# Fitting a minibinder to a gammaproteobacterial structural protein

A tyrosine on one of the target's helices offers a broad aromatic ring for a partner to rest against. The target is a structural protein from Gammaproteobacteria, possibly a single domain of it, and the partner is a helical minibinder of 91 residues. Every structure and outcome here comes from computation, not from measurement.

Target sequence: MTADSPRGIRNSNPGNIEYQAANKWQGQIGSDGRFSIFDSPVNGIRAMAKLINNYRDTYGINTIYGVITRWAPVGENNTKAYIASVSRYMGIDPLADIGDKLDLLIAAIISHENGQQPYSQNLIDAAIQAK

Starting binder: DDVAPEPPPARIRRRIAALAASDDPADRALAERVEAFRRMRGRLAGLFSMRLVELADRLDEPDLEREKSRVERVLERVDEVIEEILRRRAD

A model of the two together, with the target as the first chain:
């Protein structure tokens, strides 16, 4: 990783999950003052998958609108643009059921957060499958 | 675990899972009905999210926060109805 990489990629936290002392993420080794730092991208992406699966399994949130408004809460001008970016990347209506496209959703969020999506499908799949 | 504290919807999910695993067909039928309500809650949350995104460009921060609170109250009322249905089947 170069010093010029986006913050989330440098932190192995490509979803830019905010650090909270109460959250003990697998592979979390610290914070940069605001965002968690992970020991590897697989653990950073695992945390993304755990959050998104919890949105679905606990709260019944299953659309781009639902997920992204929790990821980038309304009251910031970028929420609407974020939703449009993810919808365009995934090729689905933002009110449609995400279904079995968690990997594509994760890739879309990473692309939006970092301006690039550098991780292989195998790495994303491994992170989703991680317990 | 690395998951947030358990809110009412998580409690409801656990109750539904226990009913779905029951040997009693009445419990399994209840689980299916309550799961349908939980899915409806998810769809409502999605529509409310869309509404809040639309309003974010038009409302100042106090008004937007009031709308977020109103949405939260509606979703809480759905959870209350679900928990009442589940309570009537318990002891």
């Amino acid at each position: 990783m170069t010093a010029d990489s986006p913050r989330g990629i440098r932190n192995s936290n490509p979803g830019n999950i905010e650090y909270q002392a109460a959250n003990k993420w697998q592979g979390q080794i610290g914070s940069d003052g605001r965002f968690s730092i992970f020991d590897s991208p697989v653990n950073g992406i695992r945390a993304m998958a755990k959050l998104i699966n919890n949105y679905r399994d606990t709260y019944g949130i299953n659309t781009i609108y639902g997920v992204i408004t929790r990821w980038a809460p309304v009251g910031e001008n970028n929420t609407k643009a974020y939703i449009a970016s993810v919808s365009r990347y995934m090729g689905i209506d933002p009110l449609a059921d995400i279904g079995d496209k968690l990997d594509l959703l994760i890739a879309a969020i990473i692309s939006h957060e970092n301006g690039q999506q550098p991780y292989s499908q195998n790495l994303i799949d491994a992170a989703i499958q991680a317990k | 675990d690395d998951v947030a504290p358990e809110p009412p919807p998580a409690r409801i999910r656990r109750r539904i899972a226990a009913l779905a695993a029951s040997d009693d067909p009445a419990d399994r039928a209840l689980a299916e009905r309550v799961e349908a309500f939980r899915r409806m809650r998810g769809r409502l949350a999605g529509l409310f999210s869309m509404r809040l995104v639309e309003l974010a460009d038009r409302l100042d921060e106090p008004d937007l926060e009031r709308e977020k609170s109103r949405v939260e109250r509606v979703l809480e009322r759905v959870d209350e109805v679900i928990e009442e249905i589940l309570r009537r089947r318990a002891d």

That tyrosine is the target's Y65, and the binder's helix 2 lies across it. Helix 1 meets the target around D57 to Y59, while helix 3 reaches a loop carrying V74. Each mutant is compared with the working design, the best binder so far.

## The V74 loop and the binder's tail

L64F enlarges a helix 3 leucine that rests on the target's V74. Which is predicted to bind more tightly, the mutant or the working design?

Result: The working design. The mutant finds no reliable placement on the target, perhaps because a rigid ring fits poorly where leucine nestles against valine.

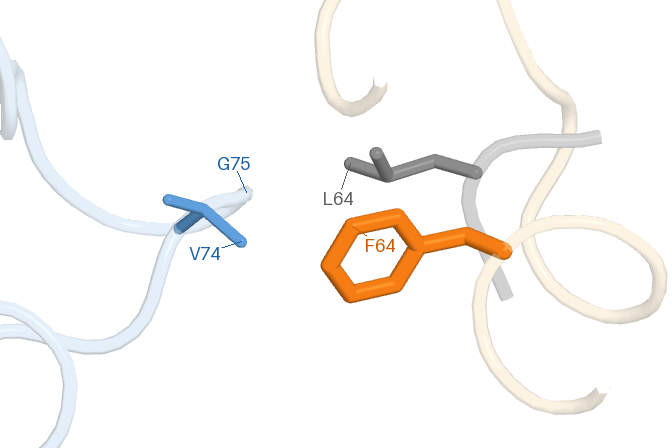
L64F beside the target's V74 and G75, with the old side chain in gray, the new one in orange and target residues in blue. The close-ups each come from a single predicted structure, whose polar contacts are dashed; the text goes by what most predictions agree on, which may be fewer bonds.

P7I replaces a proline in the binder's N-terminal tail that lies against the target's Y59. How does it compare with the working design?

Result: It probably matches it. The binder shifts, and I7 settles on the target's T58. Binder P9 leaves Y59 as R41 arrives there, and binder D2 hydrogen-bonds to the target's Q26 backbone. These exchanges seem to cancel, and P7 stays.

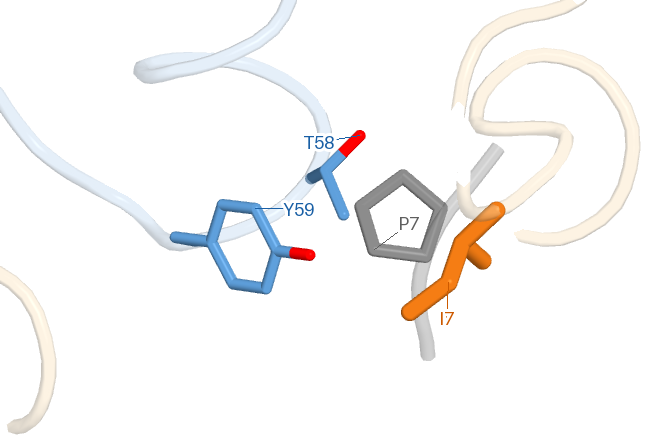
P7I with the target's T58 and Y59.

L52V shortens a helix 2 leucine that also touches the target's V74. How would you rate it for binding?

Result: Neutral, most likely. Valine still reaches V74 and binder A56 joins in, which may make up for the lost bulk. The leucine is retained.

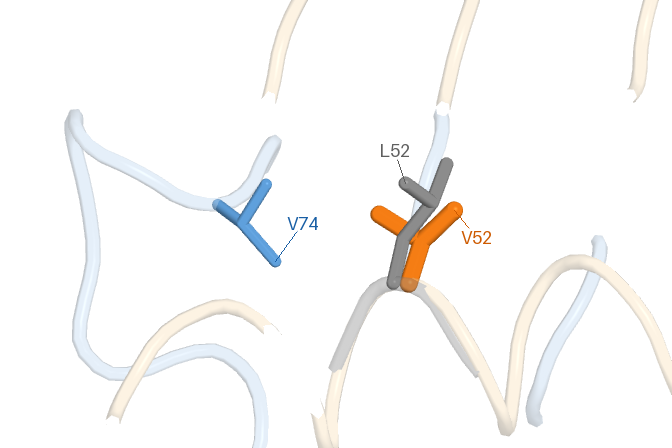
L52V with the target's V74.

The binder's K68, on helix 3, leans on the target's V74 and hydrogen-bonds to its backbone. Suppose K68R is introduced: what happens to binding?

Result: Probably little change. Arginine only grazes V74, but binder A56 comes into contact with it, possibly compensating. The working design keeps lysine.

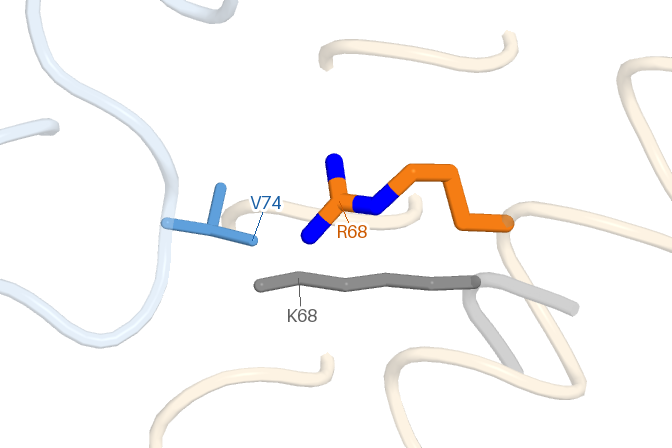
K68R with the target's V74.

K68D puts a short acid in place of that same hydrogen-bonding lysine. Does it raise, lower or preserve predicted binding?

Result: It lowers it, and the complex can no longer be modelled with confidence. Unlike lysine or arginine, aspartate cannot donate a hydrogen bond to a backbone carbonyl, and its negative charge probably suits this spot poorly.

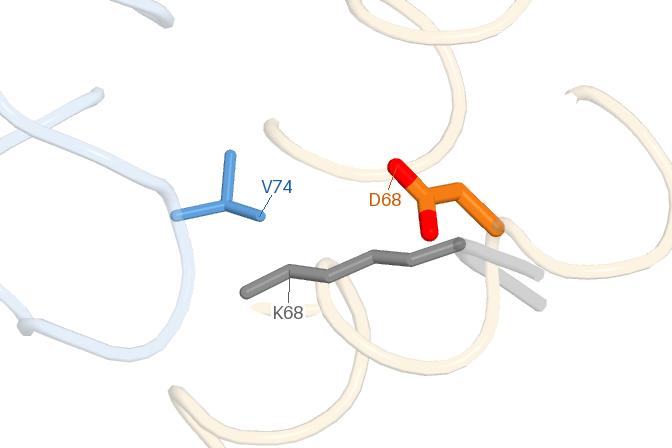
K68D with the target's V74.

## Along helices 1 and 2

D57E lengthens a helix 2 aspartate of the binder that just brushes the target's K80. What does it do to the modelled strength of the complex?

Result: Nothing notable. Glutamate forms a salt bridge with K80, but charge pairs near solvent often gain little over contact with water. The substitution is not adopted.

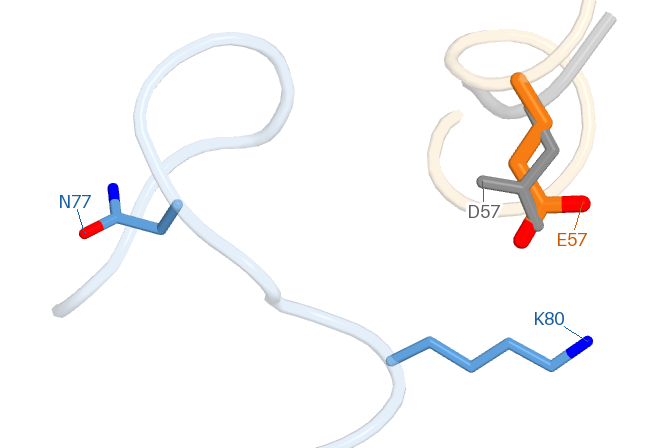
Binder D57E with the target's N77 and K80.

R38H changes a helix 2 arginine that skims the target's R56, D57, T58 and G60. Which version is expected to hold the target more tightly?

Result: Neither; they look equivalent. Histidine keeps only a faint touch on G60, suggesting that arginine contributes little in this pose. R38 remains.

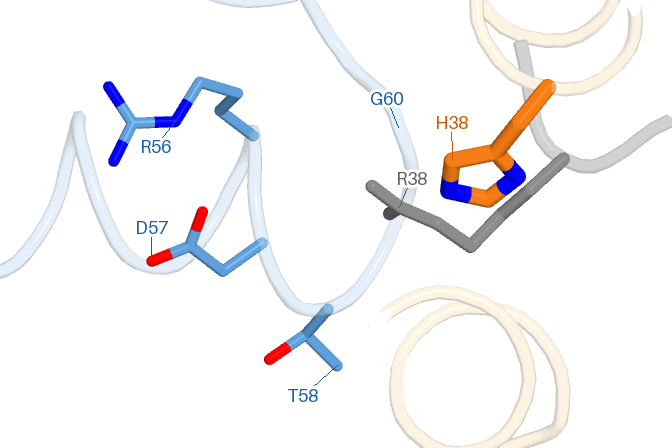
R38H with the target's R56, D57, T58 and G60.

M50T alters a helix 2 methionine that sits against the target's Y65 and L95. How does this mutant measure up?

Result: It probably underperforms the working design, and no convincing docked arrangement emerges. Short, polar threonine is unlikely to cover both hydrophobic side chains as methionine does.

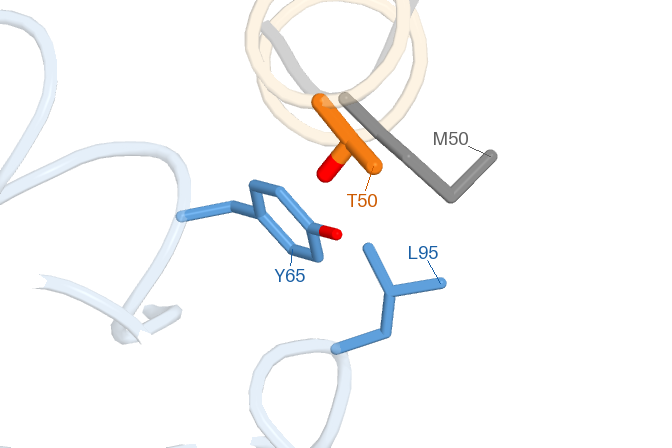
M50T with the target's Y65 and L95.

On helix 1, the binder's R13 lies along the target's D57, forming a salt bridge and a hydrogen bond to its backbone. How does R13K rate?

Result: Most likely neutral. Lysine preserves only the salt bridge, so the charge pairing may be what counts in this design. Arginine stays.

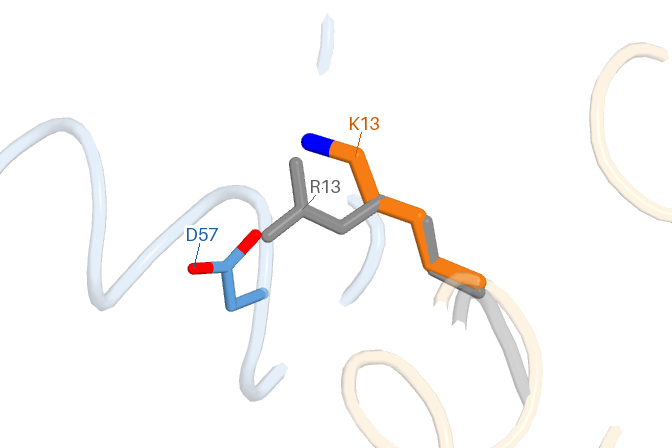
R13K with the target's D57.

D57R reverses the charge of the binder aspartate that lies near the target's K80. What would become of binding?

Result: It would probably weaken, as the mutant has no dependable pose. Aspartate and glutamate are both tolerated here, so repulsion from K80 is a plausible cause.

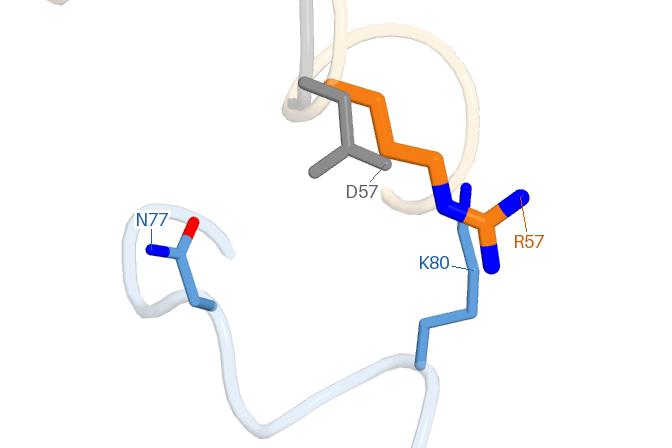
Binder D57R with the target's N77 and K80.

## The middle of helix 2 and its surroundings

A45E places an acid on helix 2, where alanine makes no lasting contact with the target. Is predicted binding raised, lowered or preserved?

Result: Raised, by a large margin, and this mutant becomes the working design. E45 lies against the target's I61 and forms a salt bridge with R70. Binder R13 now also touches and hydrogen-bonds to the target's T58, although binder R41 comes close to the similarly charged R70. Glutamate seems to suit the site twice over, its carbon stem meeting isoleucine and its acidic tip meeting arginine.

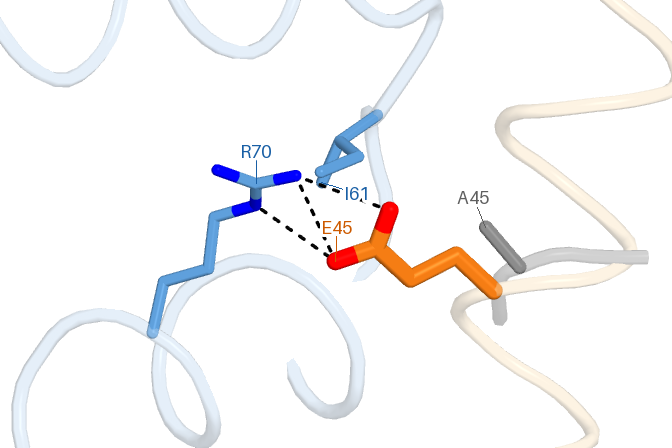
A45E with the target's I61 and R70.

With E45 in place, L64N makes the helix 3 leucine on the target's V74 smaller and polar. What does that do to the complex?

Result: It is predicted to weaken it. Asparagine has no sustained contact with the target. Together with L64F, this suggests that the position needs both hydrophobicity and the right shape.

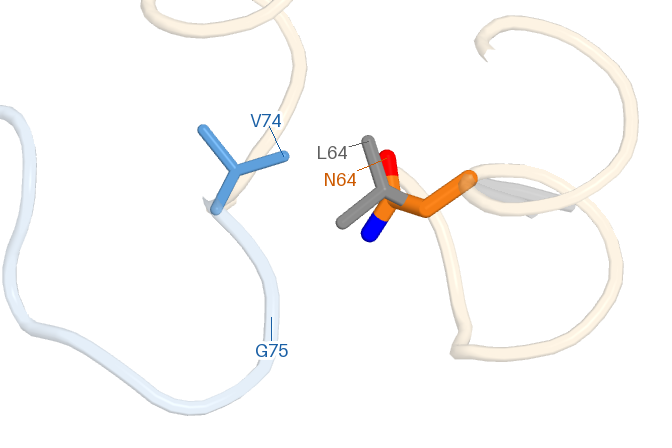
L64N with the target's V74 and G75.

G46R adds a long side chain to a helix 2 glycine that lightly touches the target's T63, Y65, G66 and L95. Does the mutant or the working design have the higher expected affinity?

Result: The working design, by far. The mutant cannot be placed with any certainty. Glycine probably lets the helix approach so closely that there is no room for arginine.

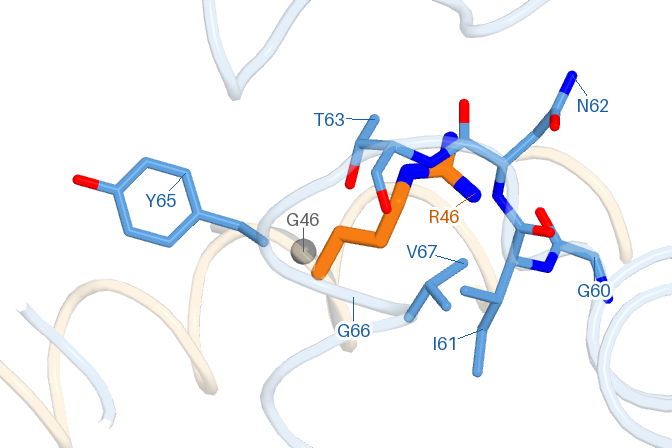
G46R with the target's stretch from G60 to V67, including T63, Y65 and G66.

K68R now meets the E45 background, in which the binder's lysine still hydrogen-bonds to the target's V74 backbone. How does it fare here?

Result: It probably falls short of the working design. Arginine keeps the hydrogen bond, so the contacts do not explain the drop. A substitution that looks neutral in one background need not be so in another.

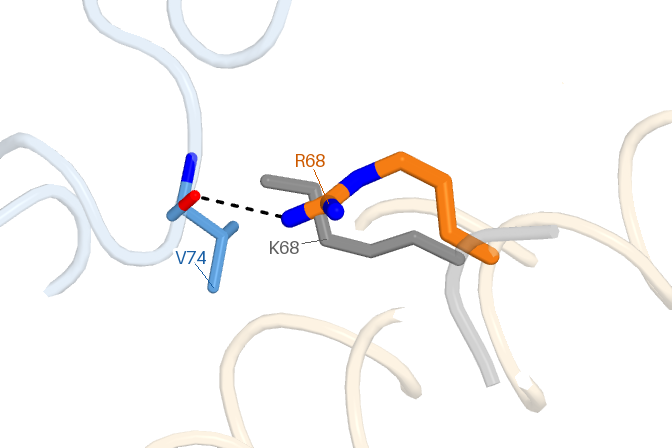
K68R in the E45 background, with the target's V74.

R41K changes the helix 2 arginine that sits near the positive charge of the target's R70. How would you rate its effect on binding?

Result: Harmful, most likely. Lysine scarcely reaches the target's Y59 and G60, and the binder shifts. Its R13 loses hold of T58, and its R38 loses a hydrogen bond to the target's D57 backbone. R41 may help position the binder despite the neighbouring like charge.

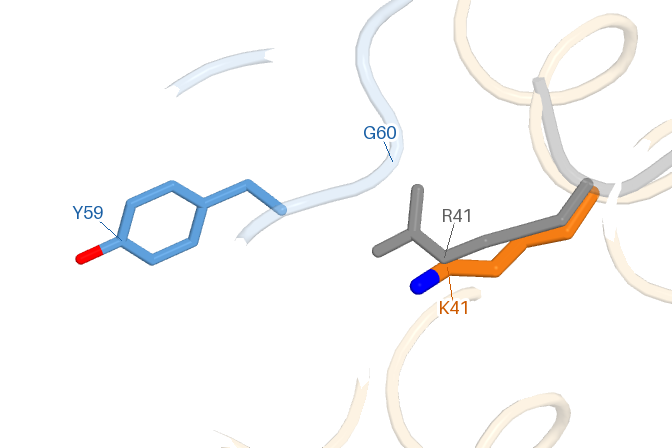
R41K with the target's Y59 and G60.

## Helix 3 and the rim of the interface

L86Q replaces a leucine near the end of helix 3 that has no regular contact with the target. What would happen to binding?

Result: It would likely improve, and Q86 is carried forward. Glutamine does not engage the target either, so any benefit is presumably indirect, perhaps through the binder's own helical bundle.

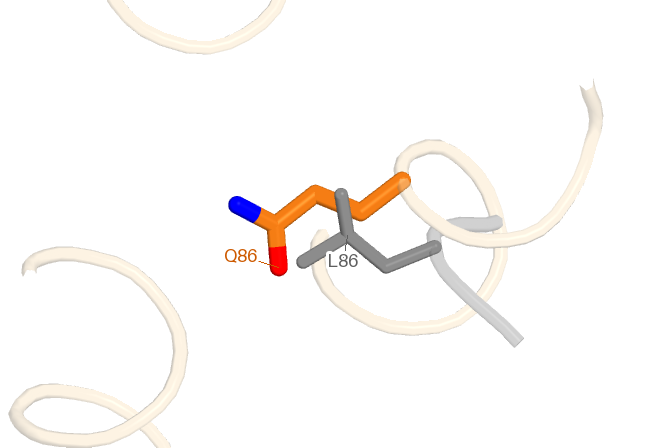
L86Q, with no target residue near enough to be drawn.

E84S removes a negative charge from helix 3, again away from the interface. Does predicted binding rise, fall or hold?

Result: It rises, and S84 joins E45 and Q86 in the working design. Serine also stays clear of the target, so the contacts offer no explanation.

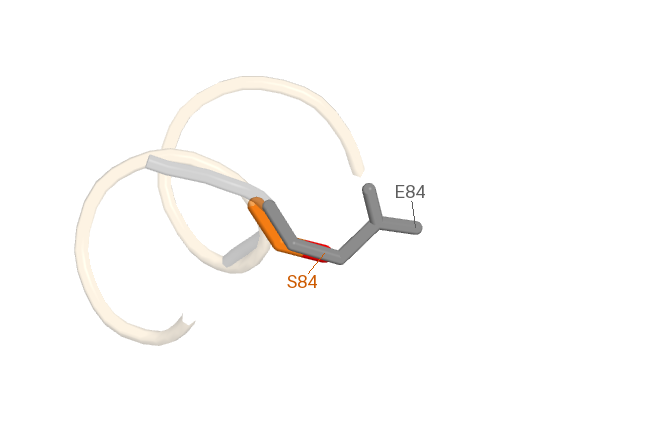
E84S, with no target residue within drawing range.

In this working design, the binder's R38 rests on the target's D57 and G60 and hydrogen-bonds to the D57 backbone. What does R38E do to the strength of the complex?

Result: It is expected to weaken it. Glutamate falls out of contact, and binder R13 loses its hydrogen bonds to N54 and T58 and its packing against D57. Binder P7 and P9 settle on T58, and P9 also on G60. Uncharged histidine is tolerated in the starting design, so the trouble may be an acid facing the target's D57, compounded by the loss of contacts R38 has since acquired.

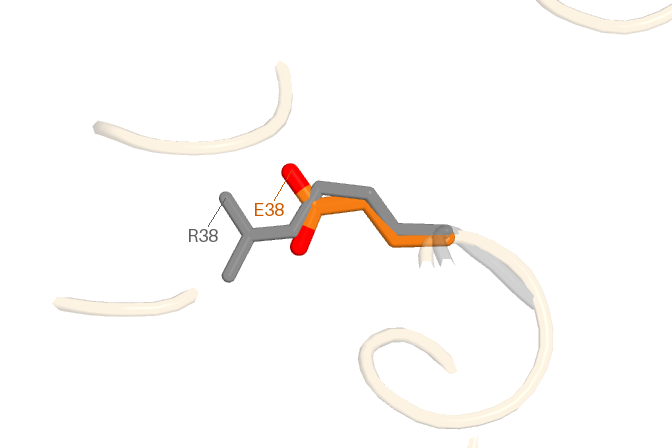
R38E, with no target residue close enough to be drawn.

E76D shortens a helix 3 glutamate that has no persistent contact with the target. Which version is predicted to bind more tightly?

Result: Neither stands out. Aspartate keeps the charge and likewise stays off the target, so there is little reason for a change. E76 is kept.

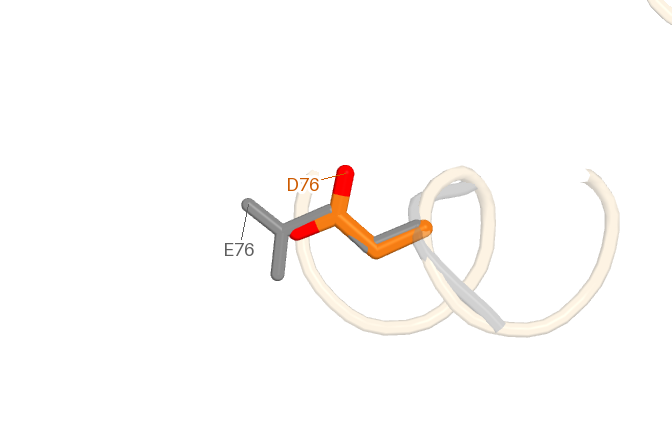
E76D, shown without target residues because none is nearby.

## What this target wants

The best design overall is A45E/E84S/L86Q. It is predicted to bind far better than the starting binder, and its interface is modelled with confidence.

Final binder: DDVAPEPPPARIRRRIAALAASDDPADRALAERVEAFRRMRGRLEGLFSMRLVELADRLDEPDLEREKSRVERVLERVDEVIESIQRRRAD

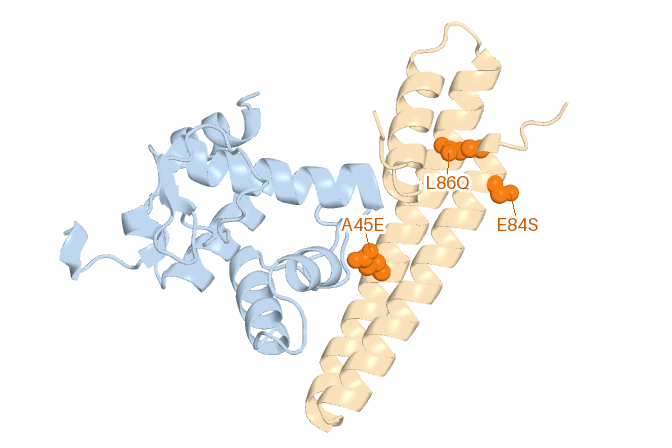
The whole final complex, with the target in pale blue, the binder in pale orange and the side chains that differ from the start as orange spheres.

The predictions favor a binder that lays helix 2 closely across the target's Y65. Binder S49, M50 and V53 meet that ring, while L47 and M50 cover L95. Position 50 appears to need a long hydrophobic side chain, and position 46 does far better as glycine than as arginine. The largest predicted gain comes from glutamate at 45, which reaches both I61 and R70 on the target.

At the target's V74 loop, the predictions favor leucine at binder position 64 and lysine at 68. Around the target's D57 to G60, they favor keeping the binder's R13, R38 and R41, although lysine at 13 and histidine at 38 are tolerated in the starting design. Opposite the target's K80, either acid serves at binder position 57. Serine at 84 and glutamine at 86 help in the models without touching the target.

The predictions argue against bulk at binder position 46, a short polar residue at 50, phenylalanine or asparagine at 64, an acid at 38 or 68, and arginine at 57. Once E45 is present, even the conservative R41K and K68R are expected to cost affinity.